# Side-chain swaps in an antibody against a bacterial NAD(P)H dehydrogenase (quinone)

Our target is a bacterial NAD(P)H dehydrogenase (quinone): MADTLKIVGISGSLRKDSYNTALLWAAAGLMPDGVEFNIILLHDIPLFNEDVEQHGFPSSVQHLRQAISEADAVLIATPEYNYSIPGVLKNALDWASRPGSAGEMPLSGKPLGIIGASVGAYGTARGQHHLRQVTVNTNMHPLNKPEVMITFADKKFSDGQLHDEPTRKVVRNHLEALVAWTKRLSQ

Our starting binder is an antibody Fv, with heavy and light variable domains: VH: QVQLVQSGAEVKKPGASVKVSCKASGYDFTDYAINWVRQAPGQGLEWMGWILPRYGVANYAQKVQGRVTMTADTSTSTAYMDLRSLRSDDTAVYYCARTSSFGFYYDEDGFSVWGQGTTVTVSS VL: DIVMTQTPLSLSVTPGQPASISCKSSQSFVGSLGYLYLYWYLQKPGQPPQLLIYEGSNRASGVPDRFSGSGSGTDFTLKISRVEAEDVGIYYCMQERFQRFTFGQGTKVEIK

A model of the two together, with the target as the first chain:
Amino acid sequence: MADTLKIVGISGSLRKDSYNTALLWAAAGLMPDGVEFNIILLHDIPLFNEDVEQHGFPSSVQHLRQAISEADAVLIATPEYNYSIPGVLKNALDWASRPGSAGEMPLSGKPLGIIGASVGAYGTARGQHHLRQVTVNTNMHPLNKPEVMITFADKKFSDGQLHDEPTRKVVRNHLEALVAWTKRLSQ
Amino acid sequence: QVQLVQSGAEVKKPGASVKVSCKASGYDFTDYAINWVRQAPGQGLEWMGWILPRYGVANYAQKVQGRVTMTADTSTSTAYMDLRSLRSDDTAVYYCARTSSFGFYYDEDGFSVWGQGTTVTVSS
Amino acid sequence: DIVMTQTPLSLSVTPGQPASISCKSSQSFVGSLGYLYLYWYLQKPGQPPQLLIYEGSNRASGVPDRFSGSGSGTDFTLKISRVEAEDVGIYYCMQERFQRFTFGQGTKVEIK
């Protein structure tokens, strides 16, 4: 169905109570009409190792790569660790960036939305800038505006849900822009 | 040990609504989605949607979009399926089923645990 | 909408003989890994469905090794190497696409 867009969400966080995982699920509820959205968590992704790659992609890596291949766009919700993206997120991107046996490159040409939430005043901004640098070599196409850098997340989320209406509007506007960006790039 | 127990049978008239409950026990209710699947008499299984209790997010099958609301009460570990504007062809057994942890755990996915079913009869 | 087509719709098997059930999806996945999103269920008379096979070929807990799943692209198969009396019921395939699910119409398996 050419009218339905498929977006895969990736959380850069492993912990159950992550604001970034909750943000990603809040985004699922804020998607424009005509979007199918699914979410992948990174718990099962082993550390990238070319010796392992030589013998084929691990099952969890195959699942990740397949989900990205099926999607028209990717949405990443990332925490900020040490002014950067989490190691687990970088590791997943390293696996997803590898050429498949038939030369498949799931990340290449893929539209990308970047969102983040933190309890502090930076809203994962530094991590998001580092992620944009990673996308240069993976050849993803990140949406430039609007950015989503949610500050003081502990005051905006409760019971795993985003309740702050101004923040919900910012997320919604980002998703609408990502959909428009995806349609533009598919032409 | 892991168990889903559903509310009892319902008889409704066309145009009414029905709300079926599904009480979970033996696991962390917020770690897994609850799917709703129905089966009309003599017919196959039809997926209706799911609710993810931790985040209050639902996803509905296109055929029932607009008529169904799926909710969860994490304080009672109970999922609900509310189907409105009932028609005679909504007569079915309604099942809840627990599915994948969406990657929180390294476990088998698919619909591994099912409720006993709730018969809903819609007749004039 | 995805359509999952099972064949045959009904199967009568002599005890101890093999059985094979086909499931065909109306839409293919990109690449060769669509089998990761294919599941099989058995519904015995008067019972809720039970999971047999997840992610194309993995047997669920407690499922005997006489059951095996395979397939790729749009074509998937459940095989029962030796049908036993306890295997009677209706078998359903299910495909997952973007965390949405579609069942096949079912295959009734009976003992001759």

Let's look at the site. The heavy chain meets the target's Lys16 and Asp17 loop and the helix bearing Trp25. The light chain lies against another helix, from Gln62 to Glu70, and the strands carrying Lys6 and Glu36 to Asn38.

Every structure and outcome here is computed, and nothing has been measured. We compare each mutant with the parent, meaning the best design so far. Antibody residues are labelled heavy or light and numbered sequentially along each chain; all other residues are the target's.

## Heavy arginine 54 to phenylalanine

With heavy arginine 54 changed to phenylalanine, predicted binding seems about level with the parent's. This CDR-H2 arginine forms a salt bridge with Asp17 but sits near the positive Lys16. The ring packs against both, while heavy Asp28 and heavy Thr30 gain polar contacts with Lys16. These gains may offset the lost bridge.

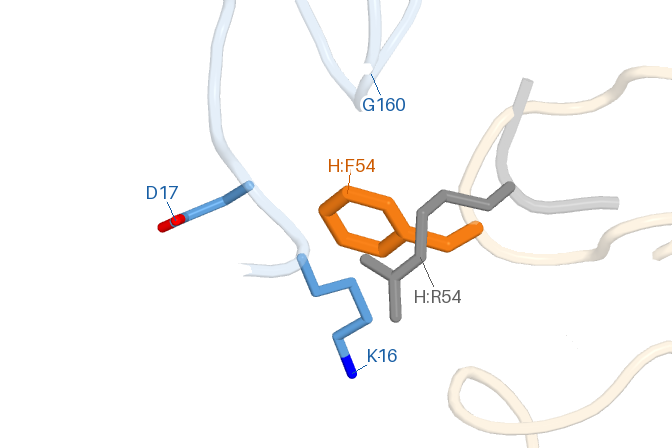
Heavy arginine 54 to phenylalanine near Lys16 and Asp17, with the old side chain gray, the new one orange and target residues blue. These views use one predicted model apiece and draw its polar contacts as dashes; the discussion ignores those that don't recur across predictions.

## Heavy glycine 56 to proline

Next we assess heavy glycine 56 to proline, and the mutant is predicted to underperform the parent. Either residue only grazes Gln161. The light chain gains a little contact, but neighbouring heavy Tyr55 loses its packing on Gly160. Proline restricts the backbone, so it may disturb the shape of CDR-H2.

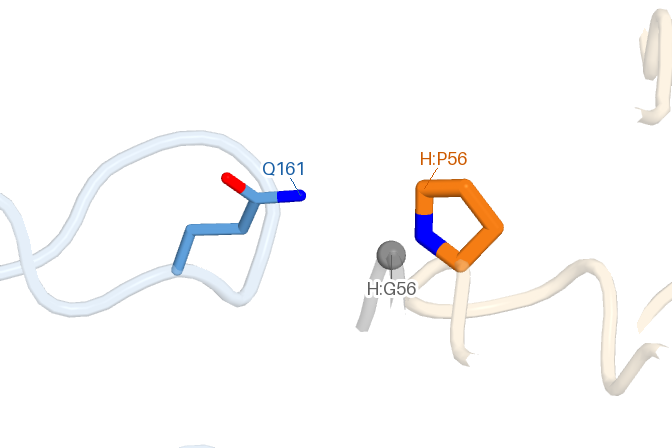
Heavy glycine 56 to proline, beside Gln161.

## Heavy threonine 99 to methionine

When we swap heavy threonine 99 to methionine, the modelled complex is weaker. This CDR-H3 threonine has no consistent contact with the target, and the mutant cannot be placed reliably. Contacts don't explain the loss, though a longer side chain could crowd the loop's base.

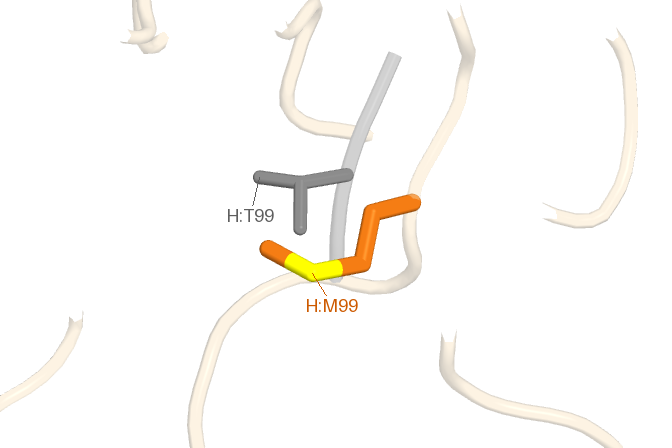
Heavy threonine 99 to methionine, with no target residue close enough to draw.

## Light glycine 31 to tyrosine

The thing to know about light glycine 31 to tyrosine is that it leaves the predicted interaction about where it was. The CDR-L1 glycine brushes Gln66. Tyrosine hydrogen-bonds to Ser69 and packs on it and Glu104, but light Leu33 loses Gln62. So extra contact need not bring a net gain.

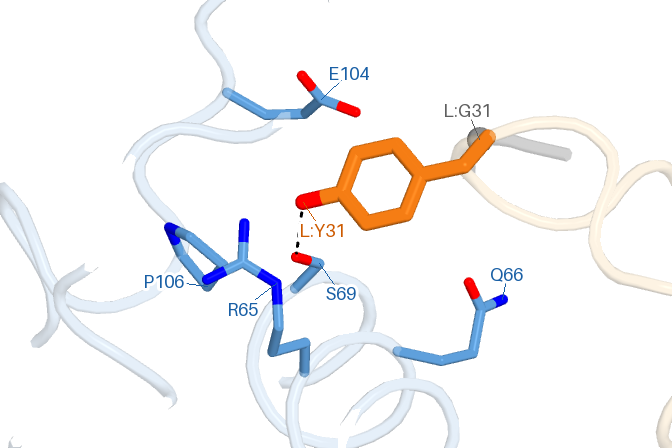
Light glycine 31 to tyrosine, near Gln66, Ser69 and Glu104.

## Light phenylalanine 98 to isoleucine

For light phenylalanine 98 to isoleucine, the result is a large loss in predicted binding. The CDR-L3 ring sits where strands and helix meet, against Lys6, Glu36, Phe37, Asn38, Glu70 and Ala71. The mutant has no dependable pose. Isoleucine is hydrophobic too, but probably lacks the reach and flat face to fill this spot.

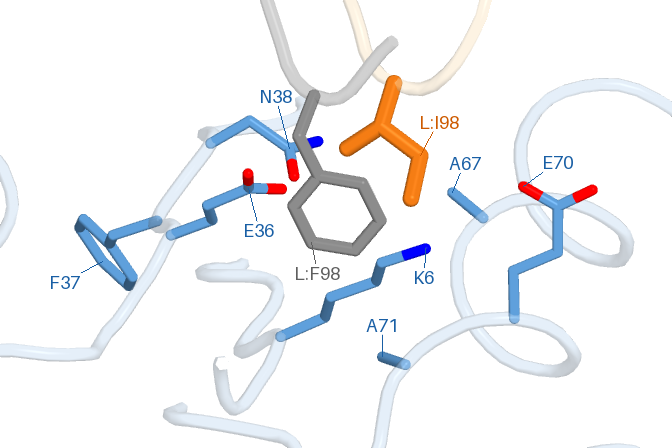
Light phenylalanine 98 to isoleucine, among Lys6, Glu36, Phe37, Asn38 and Glu70.

## Light arginine 100 to threonine

With light arginine 100 changed to threonine, predicted binding looks far lower than the parent's. The arginine, also in CDR-L3, packs against Glu36, and without it the binder's placement becomes uncertain. Its length and positive charge may both suit that acidic neighbour, although one contact hardly explains so large a drop.

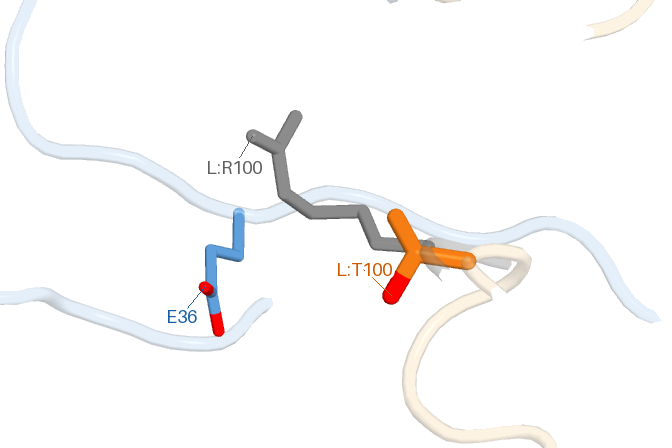
Light arginine 100 to threonine, beside Glu36.

## Heavy phenylalanine 104 to serine

Now take heavy phenylalanine 104 to serine: it falls far short of the parent in the prediction. The CDR-H3 ring rests on Lys16, Leu41 and His43, and the mutant finds no convincing pose. A small, polar serine presumably cannot replace that broad packing surface.

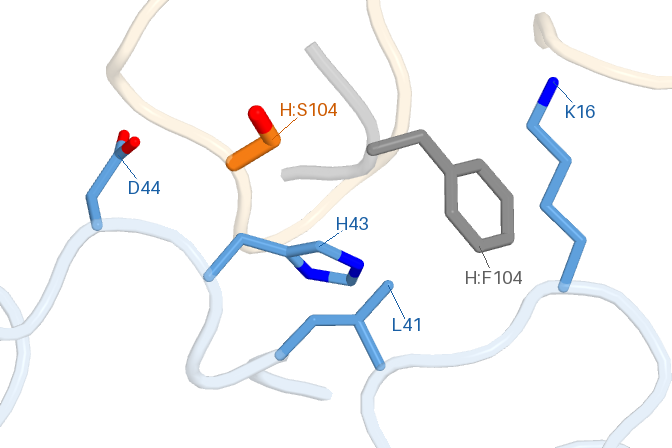
Heavy phenylalanine 104 to serine near Lys16, Leu41 and His43, with the mutant laid onto the parent's pose.

## Light phenylalanine 98 to glutamate

When light phenylalanine 98 goes to glutamate, the computed complex is weaker. Glutamate packs on Lys6, forms a salt bridge with it and hydrogen-bonds to Asn38. But it gives up most of the ring's packing and puts negative charge near Glu36 and Glu70. The new bonds apparently cannot cover those costs.

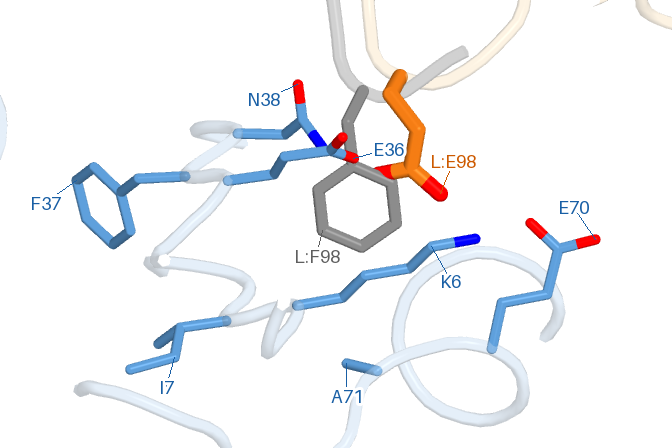
Light phenylalanine 98 to glutamate, near Lys6, Glu36, Asn38 and Glu70.

## Light leucine 33 to arginine

Swapping light leucine 33 to arginine weakens the predicted interaction. In CDR-L1, the leucine lies against Gln62 and Gln66, whereas arginine only skims them. Notice that a polar helix face can still offer a packing surface, which a long, charged side chain seems to use poorly.

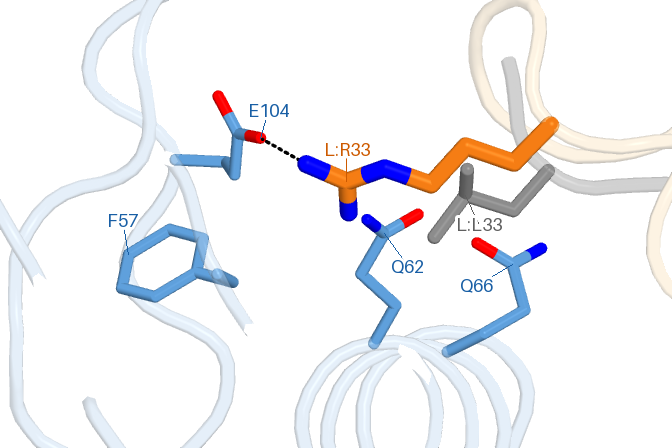
Light leucine 33 to arginine, near Gln62 and Gln66.

## Light phenylalanine 98 to aspartate

For light phenylalanine 98 to aspartate, we get a loss in predicted binding. There is no trustworthy pose from which to read new contacts. Aspartate probably shares glutamate's difficulties: it lacks the ring and brings negative charge to a spot flanked by Glu36 and Glu70.

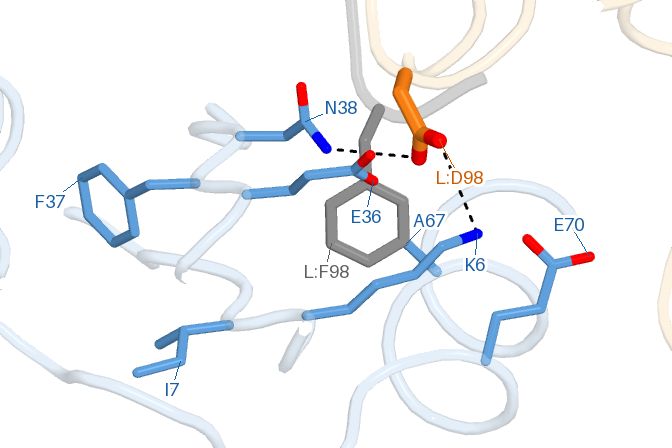
Light phenylalanine 98 to aspartate, among Lys6, Glu36, Asn38 and Glu70.

## Light tyrosine 37 to phenylalanine

Predicted binding for light tyrosine 37 to phenylalanine comes out far below the parent's. This CDR-L1 tyrosine hydrogen-bonds to His63 and packs on His63 and Gln66. We remove only a hydroxyl, yet the pose becomes unreliable, which suggests that the hydrogen bond helps seat the loop on the helix.

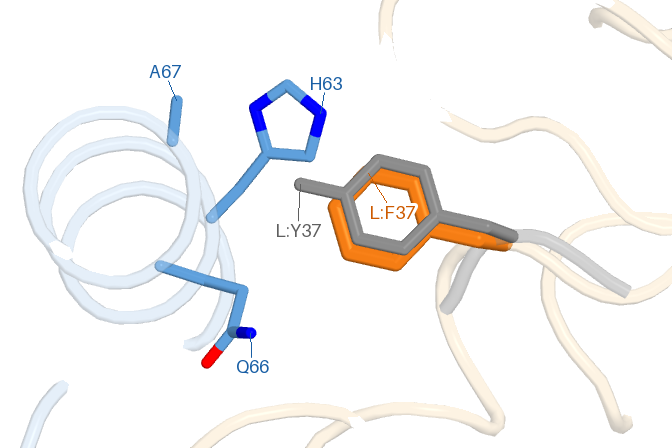
Light tyrosine 37 to phenylalanine, beside His63 and Gln66.

## Light phenylalanine 98 to tryptophan

We assess light phenylalanine 98 to tryptophan, and the mutant is predicted to outperform the parent. The larger ring keeps all of phenylalanine's partners and also reaches Ile7. Elsewhere, light Glu55 gains a hydrogen bond to His63, and light Leu36 takes over from light Leu33 on Gln62.

Set beside isoleucine, glutamate and aspartate, this suggests that broad aromatic surface is what fits here. This mutant becomes the parent.

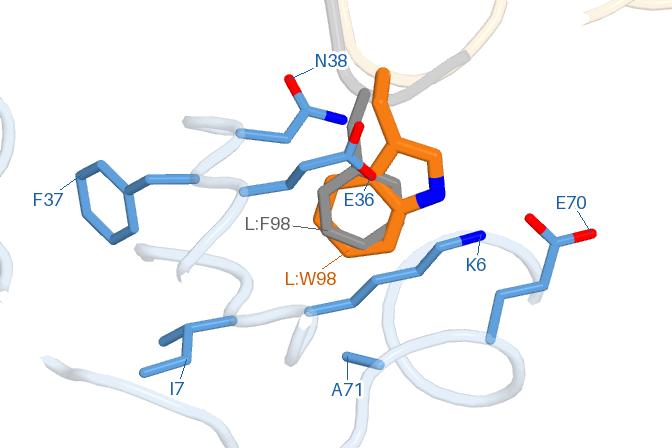
Light phenylalanine 98 to tryptophan, among Lys6, Ile7, Glu36, Phe37, Asn38 and Glu70.

## Light tyrosine 35 to arginine

When we introduce light tyrosine 35 to arginine, the modelled complex is much weaker. In the current parent, this CDR-L1 tyrosine hydrogen-bonds to Gln62; arginine packs on His63 instead. Light Leu36 loses Gln62, and light Tyr37 its packing on Gln66, so the loop's hold on the helix appears to loosen.

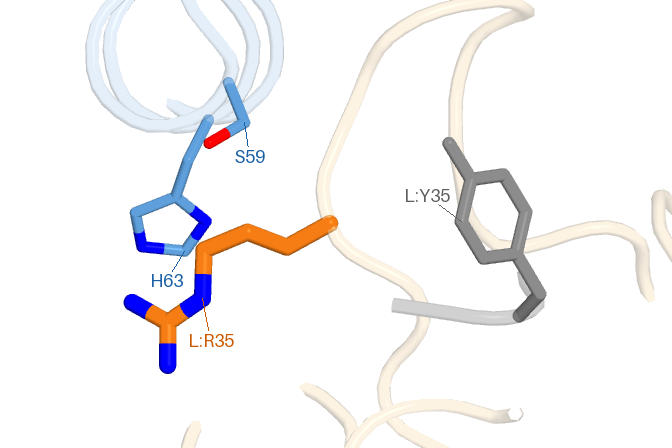
Light tyrosine 35 to arginine near Ser59 and His63, with the parent laid onto the mutant's pose.

## Light leucine 33 to valine

Changing light leucine 33 to valine leaves the predicted interaction essentially alone. Both side chains pack on Gln66. Heavy Arg54 gains packing on Lys16, while light Trp98 loses Phe37. Given the earlier arginine result, a modest nonpolar group seems sufficient here. We keep leucine.

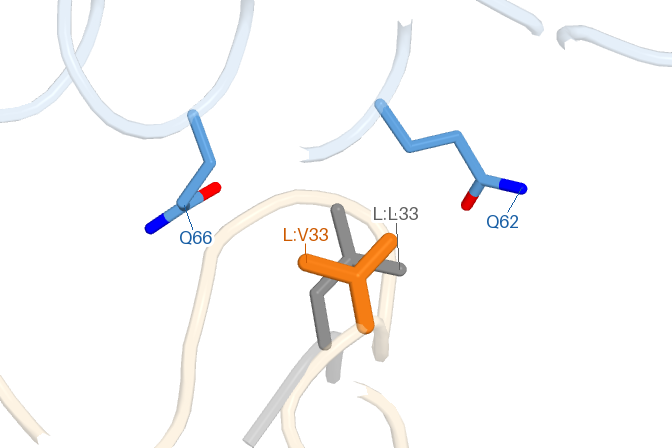
Light leucine 33 to valine, near Gln62 and Gln66.

## Heavy tyrosine 105 to histidine

For heavy tyrosine 105 to histidine, predicted binding is roughly at parity with the parent. This CDR-H3 tyrosine now packs on Ile40, while histidine just brushes Asp44. The light Glu55 bond to His63 and the light Trp98 packing on Glu70 also go. The contacts don't explain why this costs so little, and tyrosine stays.

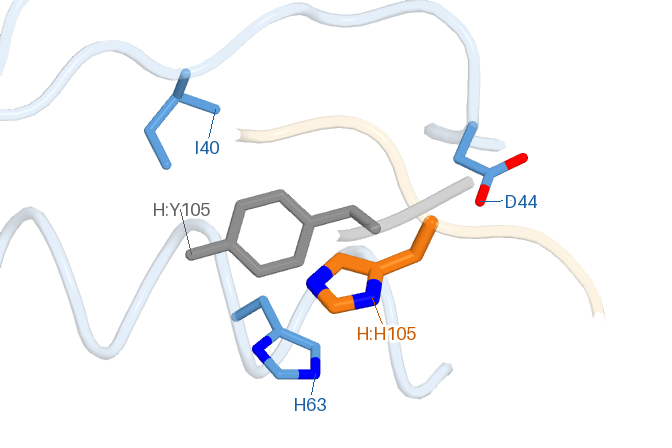
Heavy tyrosine 105 to histidine, near Ile40 and Asp44.

## Light serine 32 to aspartate

With light serine 32 changed to aspartate, predicted binding is higher than the parent's. Neither residue makes lasting contact with the target from this CDR-L1 position. Farther away, heavy Arg54 packs on Lys16 and heavy Tyr55 gains a backbone hydrogen bond to Gln161, though heavy Asp107 comes near the like-charged Asp44.

The benefit may be indirect, perhaps through loop shape, but the contacts don't establish a cause. This mutant becomes the parent, retaining light Trp98.

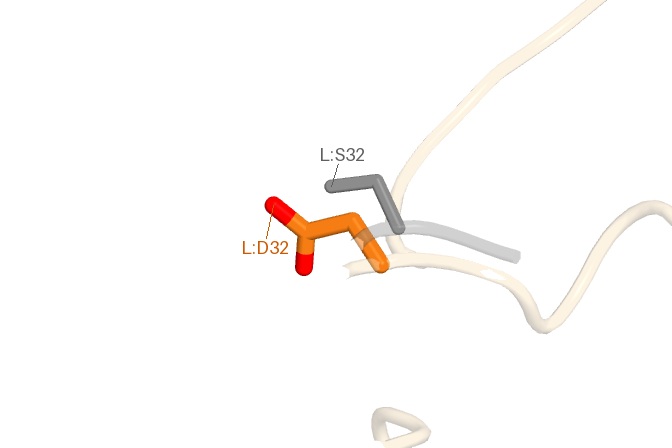
Light serine 32 to aspartate, with no target residue close enough to draw.

## Light arginine 97 to threonine

Swapping light arginine 97 to threonine greatly weakens the predicted interaction. The CDR-L3 arginine forms a salt bridge with Glu70, despite lying near Lys6. Threonine holds on to nothing, and the hydrogen bonds from light Gln99 to Asn38 and heavy Tyr55 to Gln161 disappear too. The bridge seems well worth the nearby repulsion.

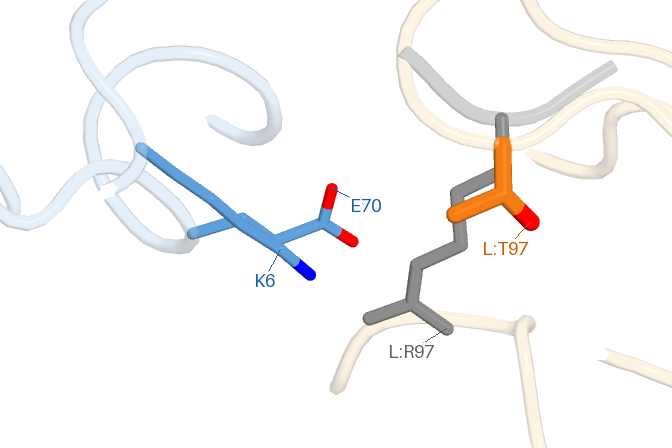
Light arginine 97 to threonine, near Lys6 and Glu70.

## What this target wants

Our best design carries two swaps, light phenylalanine 98 to tryptophan and light serine 32 to aspartate: VH: QVQLVQSGAEVKKPGASVKVSCKASGYDFTDYAINWVRQAPGQGLEWMGWILPRYGVANYAQKVQGRVTMTADTSTSTAYMDLRSLRSDDTAVYYCARTSSFGFYYDEDGFSVWGQGTTVTVSS VL: DIVMTQTPLSLSVTPGQPASISCKSSQSFVGDLGYLYLYWYLQKPGQPPQLLIYEGSNRASGVPDRFSGSGSGTDFTLKISRVEAEDVGIYYCMQERWQRFTFGQGTKVEIK

It is predicted to bind far better than the starting antibody, with moderate confidence in the modelled interface.

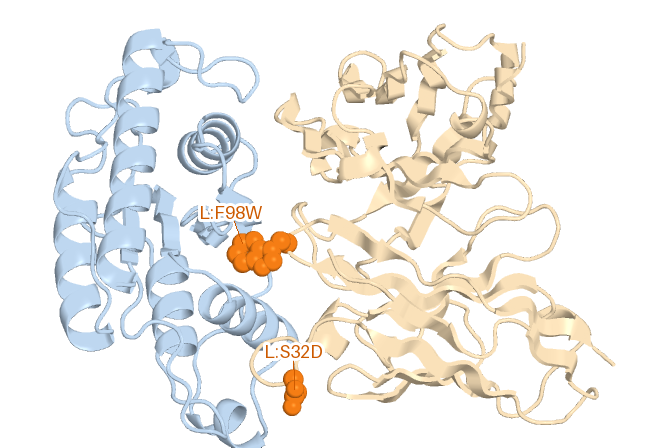
The whole final complex, with the target pale blue, the binder pale orange and the side chains that differ from the start as orange spheres.

So what do the predictions favor? In CDR-L3, they favor a large aromatic at light 98, preferably tryptophan, with arginine at light 97 to pair with Glu70. Along the helix, they favor hydrogen-bonding tyrosines at light 35 and 37 for Gln62 and His63, and leucine or valine at light 33 against Gln66. Aspartate at light 32 helps for reasons that remain unclear.

On the heavy side, Trp50, Leu52, Tyr55 and Val57 cover the target's Trp25, and heavy Asp31 pairs with Lys16, though no swap tests these directly. Heavy Phe104 and light Arg100 look worth keeping because replacing them is so costly in the starting design, even though neither shows a steady contact in the final model. Heavy 54, heavy 105 and light 31 each tolerate the one alternative tried.

Finally, the predictions advise against acidic or smaller aliphatic side chains at light 98, arginine at light 33 or 35, threonine for either CDR-L3 arginine, proline at heavy 56, methionine at heavy 99, and removing the hydroxyl from light Tyr37.